Side-chain edits in a minibinder designed against DinB

The site on damage-inducible protein DinB from Acidobacteriota poses a mixed chemical problem. Nonpolar side chains lie among histidines, a glutamate, a glutamine and exposed loop backbone, so a binder must cover greasy surface without stranding polar groups away from water.

Target sequence: MEIESFVSNWNRIHKQTARVLQAAPADKLEWQPAVGMFTLRQLITHIPQAELMIARSALAGSMQKADLDLSNAGVEEIVNAFDRNHAELAEEVSKLTPEQVDEEVEAFGHKMPRRVLLRVMTEHEIHHRGQLFTYLRLAGVEPPNIY

Starting design, a helical minibinder of 94 residues: SDLLFLLMFRYRKLARARADDDDDDDDDEEDEAIVEAALEVYRAEGGSPEDIWNAILNYPYGFEYIVDPEAAARLRARVEAAIEEAREEEEEEQ

Modelled complex:
């Protein structure tokens, strides 16, 4: 993994995800498509909370908590937290050396190279972003063009 | 929450291990990977069948279950049966 290429791609992914988050209808935050699925609020708060937790765990080399309480936040506050946290995390990740990128870490009950945990972080974000596209369409919102 | 992330990592590992198979029915392989991941999560952390199923609905799956609720019901039944079998085995060993 070339860390500069990873961060460049991650910045692109982040910008795309932030645009989709901004489209969330504030009047439908407590709606869910089916029993057991996230509400719209839970989904759009899960994305920044999960990124923070996974990225911090990758940086520390061990399981970390993401103490980011967005349970009562509006869409604008959620996006602002997402942008601010990304900027800080991306700067820290950009400083990883090739040896640190290949170093074994342990988080979420698994041992893996740091680069694998970083890749899982972006995979998880893209997955939930795709989920959010469908939430938006079901809520009657046309998702923004991010492709 | 924690169950969702544990499920994500186990599913991802199982799904990648199956990626090189020459199998035209990817839905069945994904379902088997989900059942195996759910069982591994149960053995590692416990949890109710309902909590584990809700984690599945939010990762790795989502809207396939809304589009095909009969397939969702079949997968849920398989997940719950696997967990119940594991629970019974634990009781016999005690």
């Amino acid at each position: 993994m070339e860390i500069e290429s990873f961060v460049s791609n991650w910045n692109r992914i982040h910008k795309q995800t932030a645009r989709v988050l901004q489209a969330a209808p504030a009047d439908k935050l407590e709606w869910q498509p089916a029993v057991g699925m996230f509400t719209l609020r839970q989904l759009i708060t899960h994305i920044p909370q999960a990124e923070l937790m996974i990225a911090r765990s990758a940086l520390a080399g061990s399981m970390q908590k993401a103490d980011l309480d967005l349970s009562n936040a509006g869409v604008e506050e959620i996006v602002n937290a997402f942008d601010r946290n990304h900027a800080e995390l991306a700067e820290e990740v950009s400083k990883l050396t090739p040896e640190q990128v290949d170093e074994e870490v342990e988080a979420f009950g698994h041992k893996m190279p740091r680069r694998v945990l970083l890749r899982v972080m972006t995979e998880h974000e893209i997955h939930h972003r795709g989920q959010l596209f469908t939430y938006l369409r079901l809520a009657g919102v046309e998702p923004p063009n991010i492709y | 929450s924690d169950l969702l992330f544990l499920l994500m990592f186990r599913y991802r590992k199982l799904a990648r291990a199956r990626a090189d198979d020459d199998d035209d029915d990817d839905d069945d392989e994904e379902d088997e990977a989900i059942v195996e991941a759910a069982l591994e999560v149960y053995r590692a952390e416990g949890g109710s069948p309902e909590d584990i199923w809700n984690a599945i609905l939010n990762y790795p799956y989502g809207f396939e279950y809304i589009v095909d609720p009969e397939a969702a019901a079949r997968l849920r039944a398989r997940v719950e049966a696997a967990i119940e079998e594991a629970r019974e085995e634990e009781e016999e060993e005690q």

At the start, binder helix 1 lies against target F108, H110, V120 and H124, while helices 3 and 4 and the loop between them meet the region around target M37, H127 and Q131. All structures and outcomes here are computed predictions, untested in the laboratory. Each round edits the best design so far, called the working design, and is compared with it.

1. With F5L, the modelled interaction gets stronger. On binder helix 1, F5 touches target H46, A50, M53, I54, F108 and H124. Leucine gives up H46 and M53 but keeps the rest, and the backbone of binder N58 loses a hydrogen bond to target Q131. Since contacts are only lost, the benefit may come from an easier fit of the smaller side chain. L5 is carried forward.

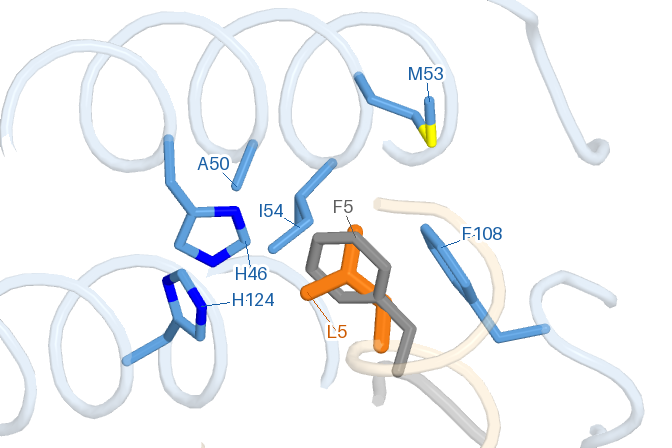
F5L, with the old side chain in gray, the new one in orange and target residues, including A50, I54, F108 and H124, in blue. Only one of the repeated predictions is pictured each time, with dashes for its possible hydrogen bonds; some don't hold up in repeat predictions, and the text doesn't count them.

2. Y59E and F63Y together are predicted to be severely damaging. Beforehand, binder Y59 in the loop meets target H127, and binder F63 on helix 4 meets target T134; afterwards the binder cannot be placed reliably. A new charge or hydroxyl could be costly to bury, but the effects cannot be separated. Both edits are discarded.

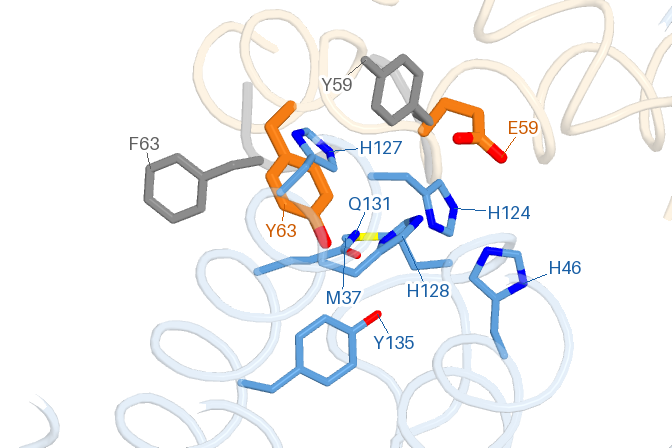
Y59E and F63Y, overlaid on the earlier design's pose, near target M37, H127, Q131 and Y135.

3. R10K with R12K is predicted to be tolerated, with no clear change. On helix 1, K10 rests against target H110, which the arginine only grazes, and K12 preserves the contact with target V120 and the salt bridge to target E123. Conserving both positive charges plausibly explains the even result. The working design keeps its arginines.

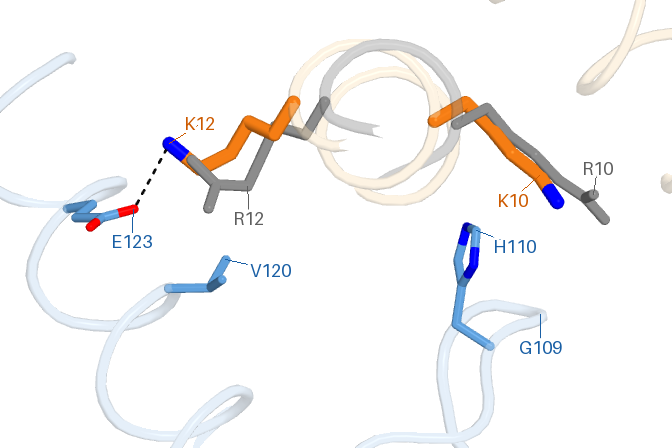
R10K and R12K beside target G109, H110, V120 and E123.

4. D51E leaves the prediction essentially unchanged. Neither acid at this helix 3 position makes a lasting contact with the target, so the extra methylene appears to have little to act on. The edit is not adopted.

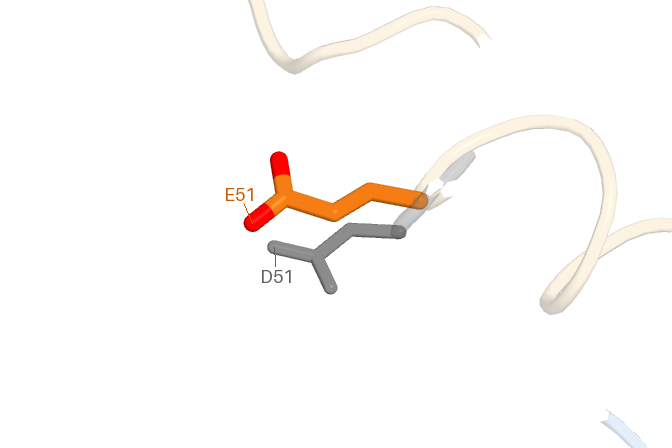
D51E, with no target residue near enough to be drawn.

5. R10Y comes out ahead in the prediction. Binder R10 only brushes target G109 and H110, whereas tyrosine settles against H110. An aromatic ring probably offers the histidine a broader, more rigid partner than a flexible charged chain does. Y10 joins the working design.

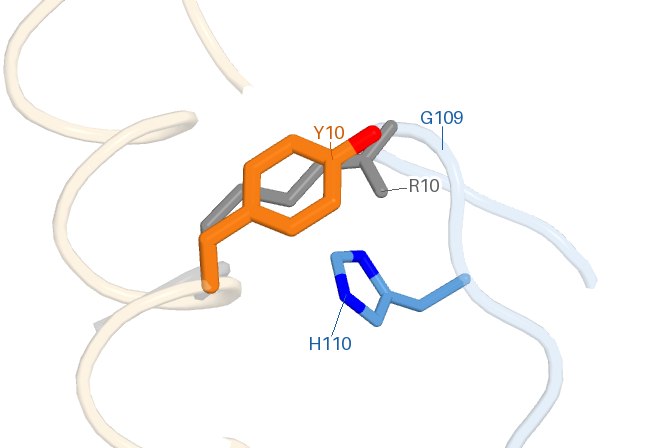
R10Y next to target G109 and H110.

6. With Y59L, the modelled interface deteriorates sharply. The loop tyrosine lies against target H127, which leucine scarcely reaches. Elsewhere, binder M8 leaves target V120, binder F63 leaves target Q131 and T134, and binder R12 approaches the like charge of target R119. New contacts from binder L5 to target H46 and binder K13 to target H110 do not compensate. The spread of these changes suggests that Y59 helps seat the whole binder, and it is retained.

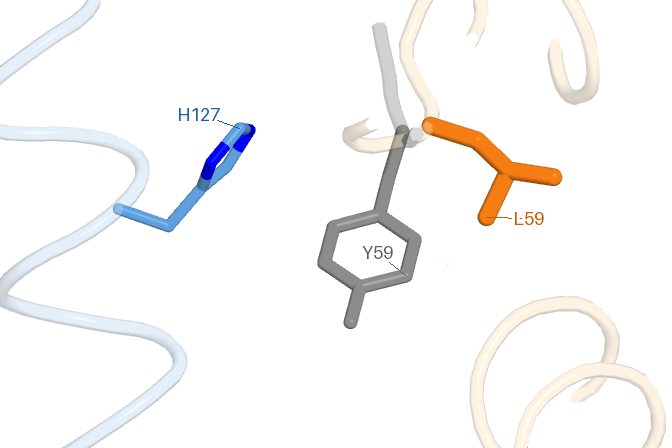
Y59L beside target H127.

7. F9I with G62A falls far behind in the prediction. In the working design, F9 on helix 1 nestles among target F108, H110, M112, L117 and V120, and binder loop residue G62 skims target M37. The variant has no dependable placement. A β-branched isoleucine may fill the ring's space poorly, or alanine may strain the loop; neither edit is kept.

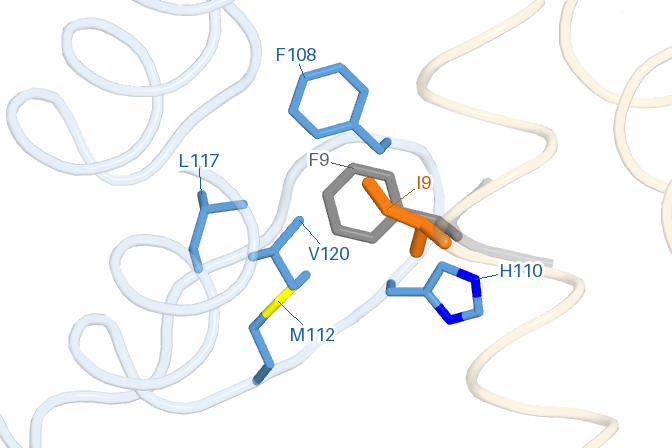
F9I among target F108, H110, M112, L117 and V120.

8. L6Y and M8F together come out level in the prediction. On helix 1, Y6 keeps the leucine's contact with target F108, and F8 adds target E123 and H127 to the methionine's V120 and H124. Binder L4 gains target H46, but binder L5 loses target I54, binder F9 loses target H110, and binder N58 loses its hydrogen bond to the target G36 backbone. Gains and losses may cancel, and the pair is set aside.

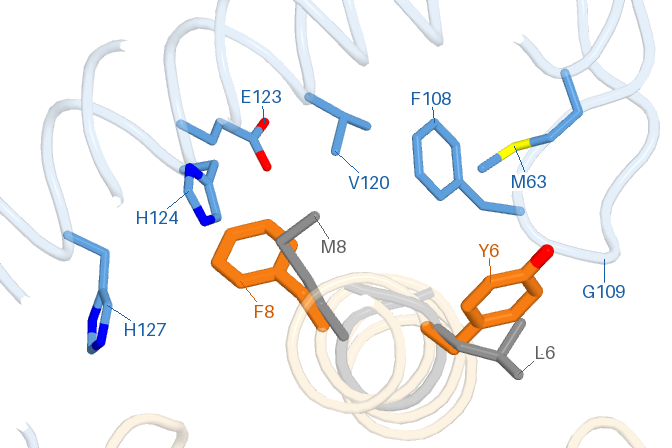
L6Y and M8F with target residues including F108, V120, E123, H124 and H127.

9. L6Y paired with L14A is predicted to be advantageous. Binder Y6 now reaches target M63 as well as F108, while position 14, further along helix 1, has no stable target contact before or after. Wider nonpolar coverage by the ring is a plausible cause, but L6Y is never tested alone and L14A could act indirectly. Both are carried forward.

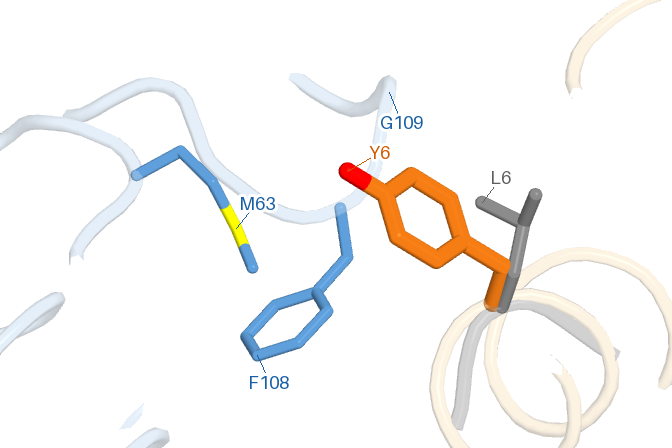
L6Y near target M63, F108 and G109.

10. With R12K and L39A, the modelled interface improves. Binder K12 keeps the arginine's contact with target V120 and salt bridge to target E123. Position 39 on binder helix 2 makes no persistent target contact in either form, and binder L57 loses target M37. These contacts do not explain the gain, and R12K belongs to a neutral pair in round 3, so neither edit can be credited. Both enter the working design.

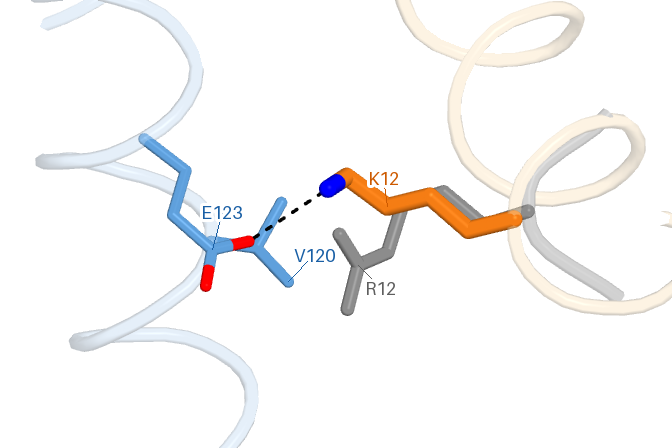
R12K beside target V120 and E123.

11. The K12W variant is predicted to bind more weakly. Tryptophan keeps target V120 and adds V116, but forfeits the salt bridge to target E123, while binder L5 slips off target I54. Extra nonpolar surface seems a poor exchange for the charge pair that lysine and arginine both supply. K12 stays.

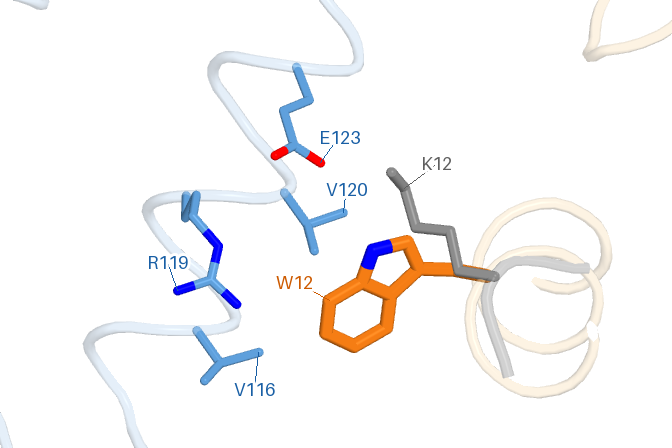
K12W with target V116, R119, V120 and E123.

12. F9Y makes the modelled interaction much weaker. The new ring still meets target H110 and M112 but loses F108, L117 and V120, and binder K12 also loses target V120. Binder L4 and L5 gain target H128 and M53, respectively, and binder Y10 forms a hydrogen bond to target H110, without making up the difference. The largely nonpolar pocket probably cannot accommodate the hydroxyl, which would displace the ring. F9 is retained.

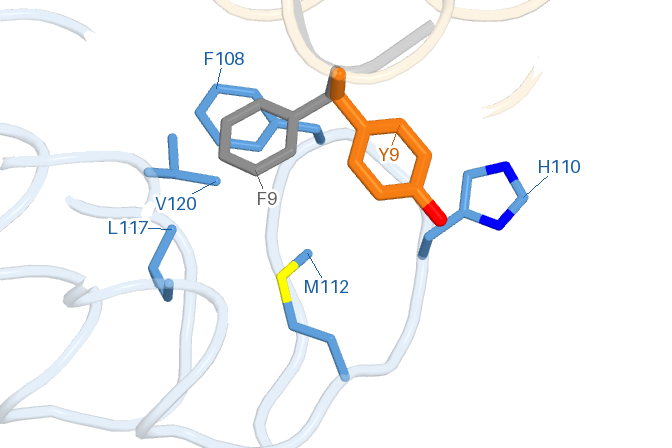
F9Y among target F108, H110, M112, L117 and V120.

13. D2L with Y10T is predicted to be highly damaging. On helix 1 of the working design, D2 touches target M53 and Y10 touches target H110; the variant yields no trustworthy pose. Threonine removes the ring favored in round 5 and suits helices poorly, while leucine removes an acid that may stabilize the start of the helix. Either could be responsible, and both are dropped.

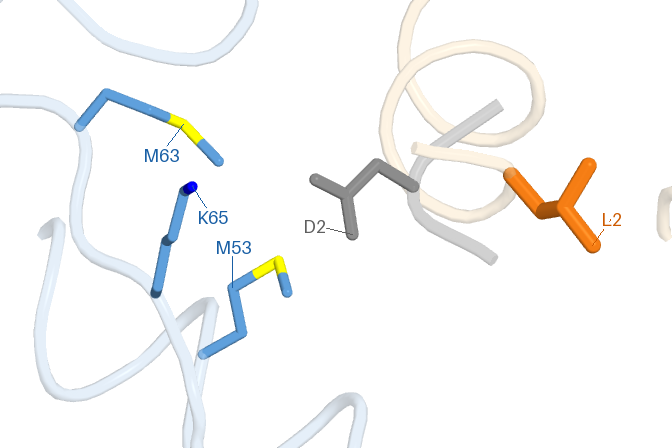
D2L near target M53, M63 and K65.

14. Y59I comes out far behind in the prediction. Isoleucine makes only glancing contact with target H127. Neighboring binder N58 loses its hydrogen bonds to target H127 and Q131, and binder K12 leaves target V120, although binder P60 gains target H127 and binder L4 gains target H46. The loop apparently rearranges without the ring, at the expense of nearby polar contacts. The edit is rejected.

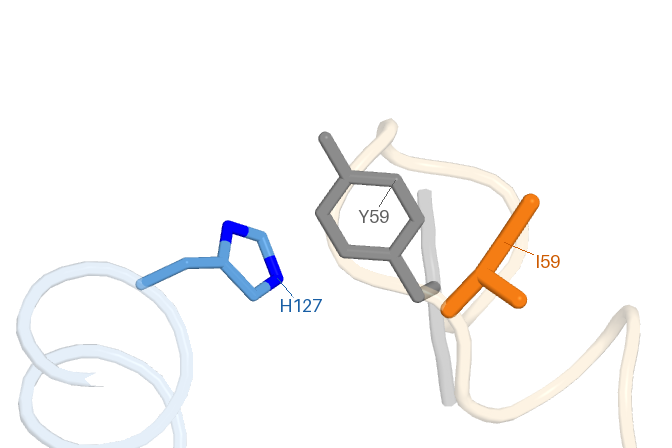
Y59I beside target H127.

15. Y59L, repeated in the current working design, again makes the modelled interaction much weaker. Leucine hardly meets target H127, the binder N58 backbone loses its hydrogen bond to that histidine, and binder M8 and K12 both leave target V120. Binder L4, P60 and I66 pick up target H46, H127 and M37, respectively. Hydrophobicity alone seems unable to replace the tyrosine's shape and reach, and Y59 remains.

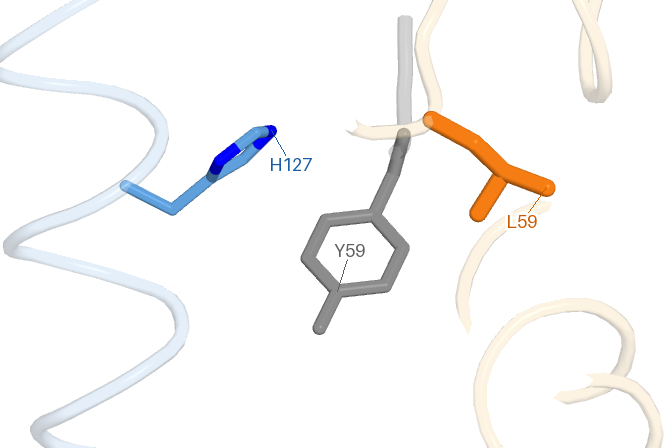
Y59L shown with target H127.

16. With the reversion L5F, the modelled interface deteriorates. Phenylalanine regains target H46 and M53, and binder L57 recovers target M37, but binder D2 loses target M53. As in round 1, the residue that touches more of the target fares worse, possibly because the ring crowds the site. L5 is kept.

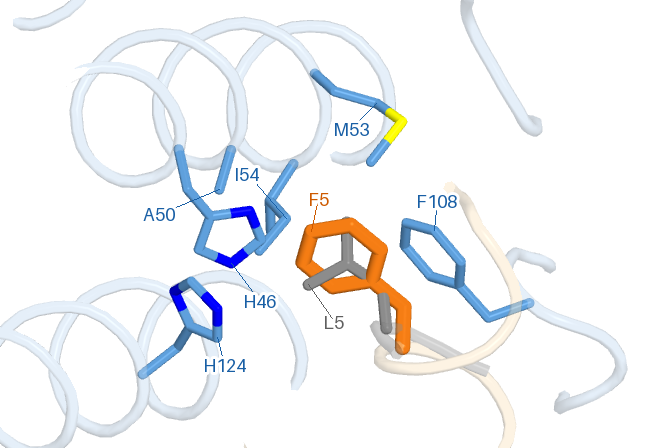
L5F among target H46, A50, M53, I54, F108 and H124.

17. F9I combined with F63Y is predicted to be severely damaging. Before the edits, binder F9 fills the pocket around target L117, and binder F63 lies among target P33, M37, Q131, T134, Y135 and L138. Afterwards no reliable arrangement emerges. Each edit also appears in an earlier pair with this result, which casts suspicion on both without isolating either. Both phenylalanines stay.

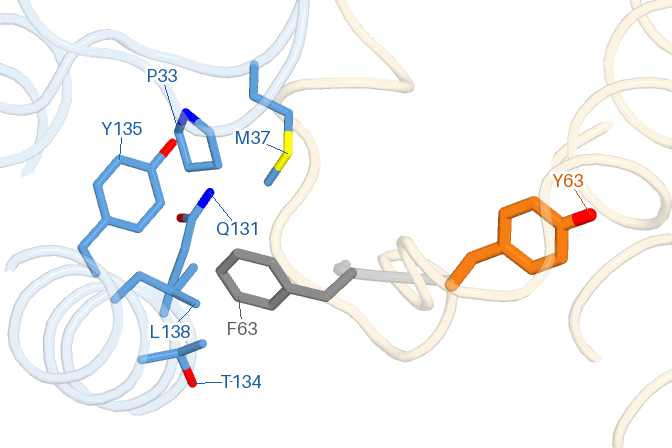
F63Y, overlaid on the earlier design's pose, with target P33, M37, Q131, T134, Y135 and L138.

18. The variant with L5F and G62M is predicted to bind far more weakly. Binder F5 makes the same contacts as in round 16, and binder D2 again loses target M53. Where the loop glycine only grazes target M37, methionine reaches target H127 and Q131, and binder K12 loses target V120. The drop exceeds that of L5F alone, suggesting that G62M adds harm, perhaps by intruding on the partners of binder N58 and Y59. Neither edit is adopted.

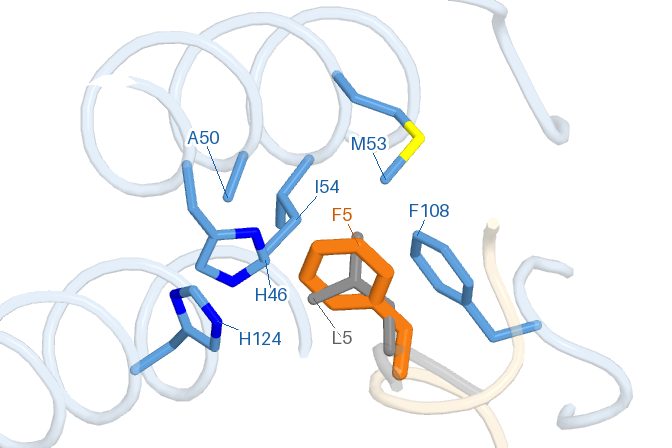
L5F with target H46, A50, M53, I54, F108 and H124.

The best design overall is the one from round 10, carrying F5L, L6Y, R10Y, R12K, L14A and L39A. It comes out far ahead of the start in the prediction, and its interface is modelled with confidence.

Final sequence: SDLLLYLMFYYKKAARARADDDDDDDDDEEDEAIVEAAAEVYRAEGGSPEDIWNAILNYPYGFEYIVDPEAAARLRARVEAAIEEAREEEEEEQ

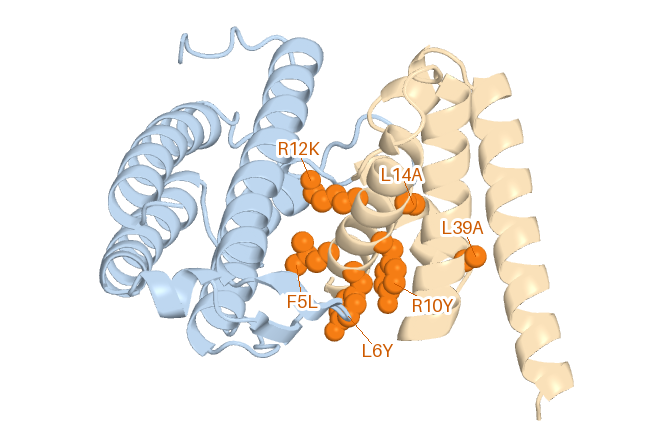
The final complex, with the target in pale blue, the binder in pale orange and side chains that differ from the start as orange spheres.

Against this target, the predictions favor a mostly nonpolar face on binder helix 1 with closely matched side-chain shapes. They prefer phenylalanine at position 9, in the pocket of target F108, M112, L117 and V120; leucine over phenylalanine at 5, by target A50 and I54; tyrosine at 10, against target H110; and a positive residue at 12, paired with target E123. Tyrosine at 6 and alanines at 14 and 39 are supported only as members of paired edits.

In the other part of the interface, the favored design keeps binder Y59 against target H127 and a glycine at 62. Binder F63 sits among target M37, Y135 and L138, and binder N58, never edited, hydrogen bonds to target H127, Q131 and the backbone of G36 and F38. The predictions argue against a hydroxyl on the ring at binder position 9, branched aliphatic residues at 59, tryptophan at 12 and probably bulk at 62, with less direct evidence against isoleucine at 9 and tyrosine at 63.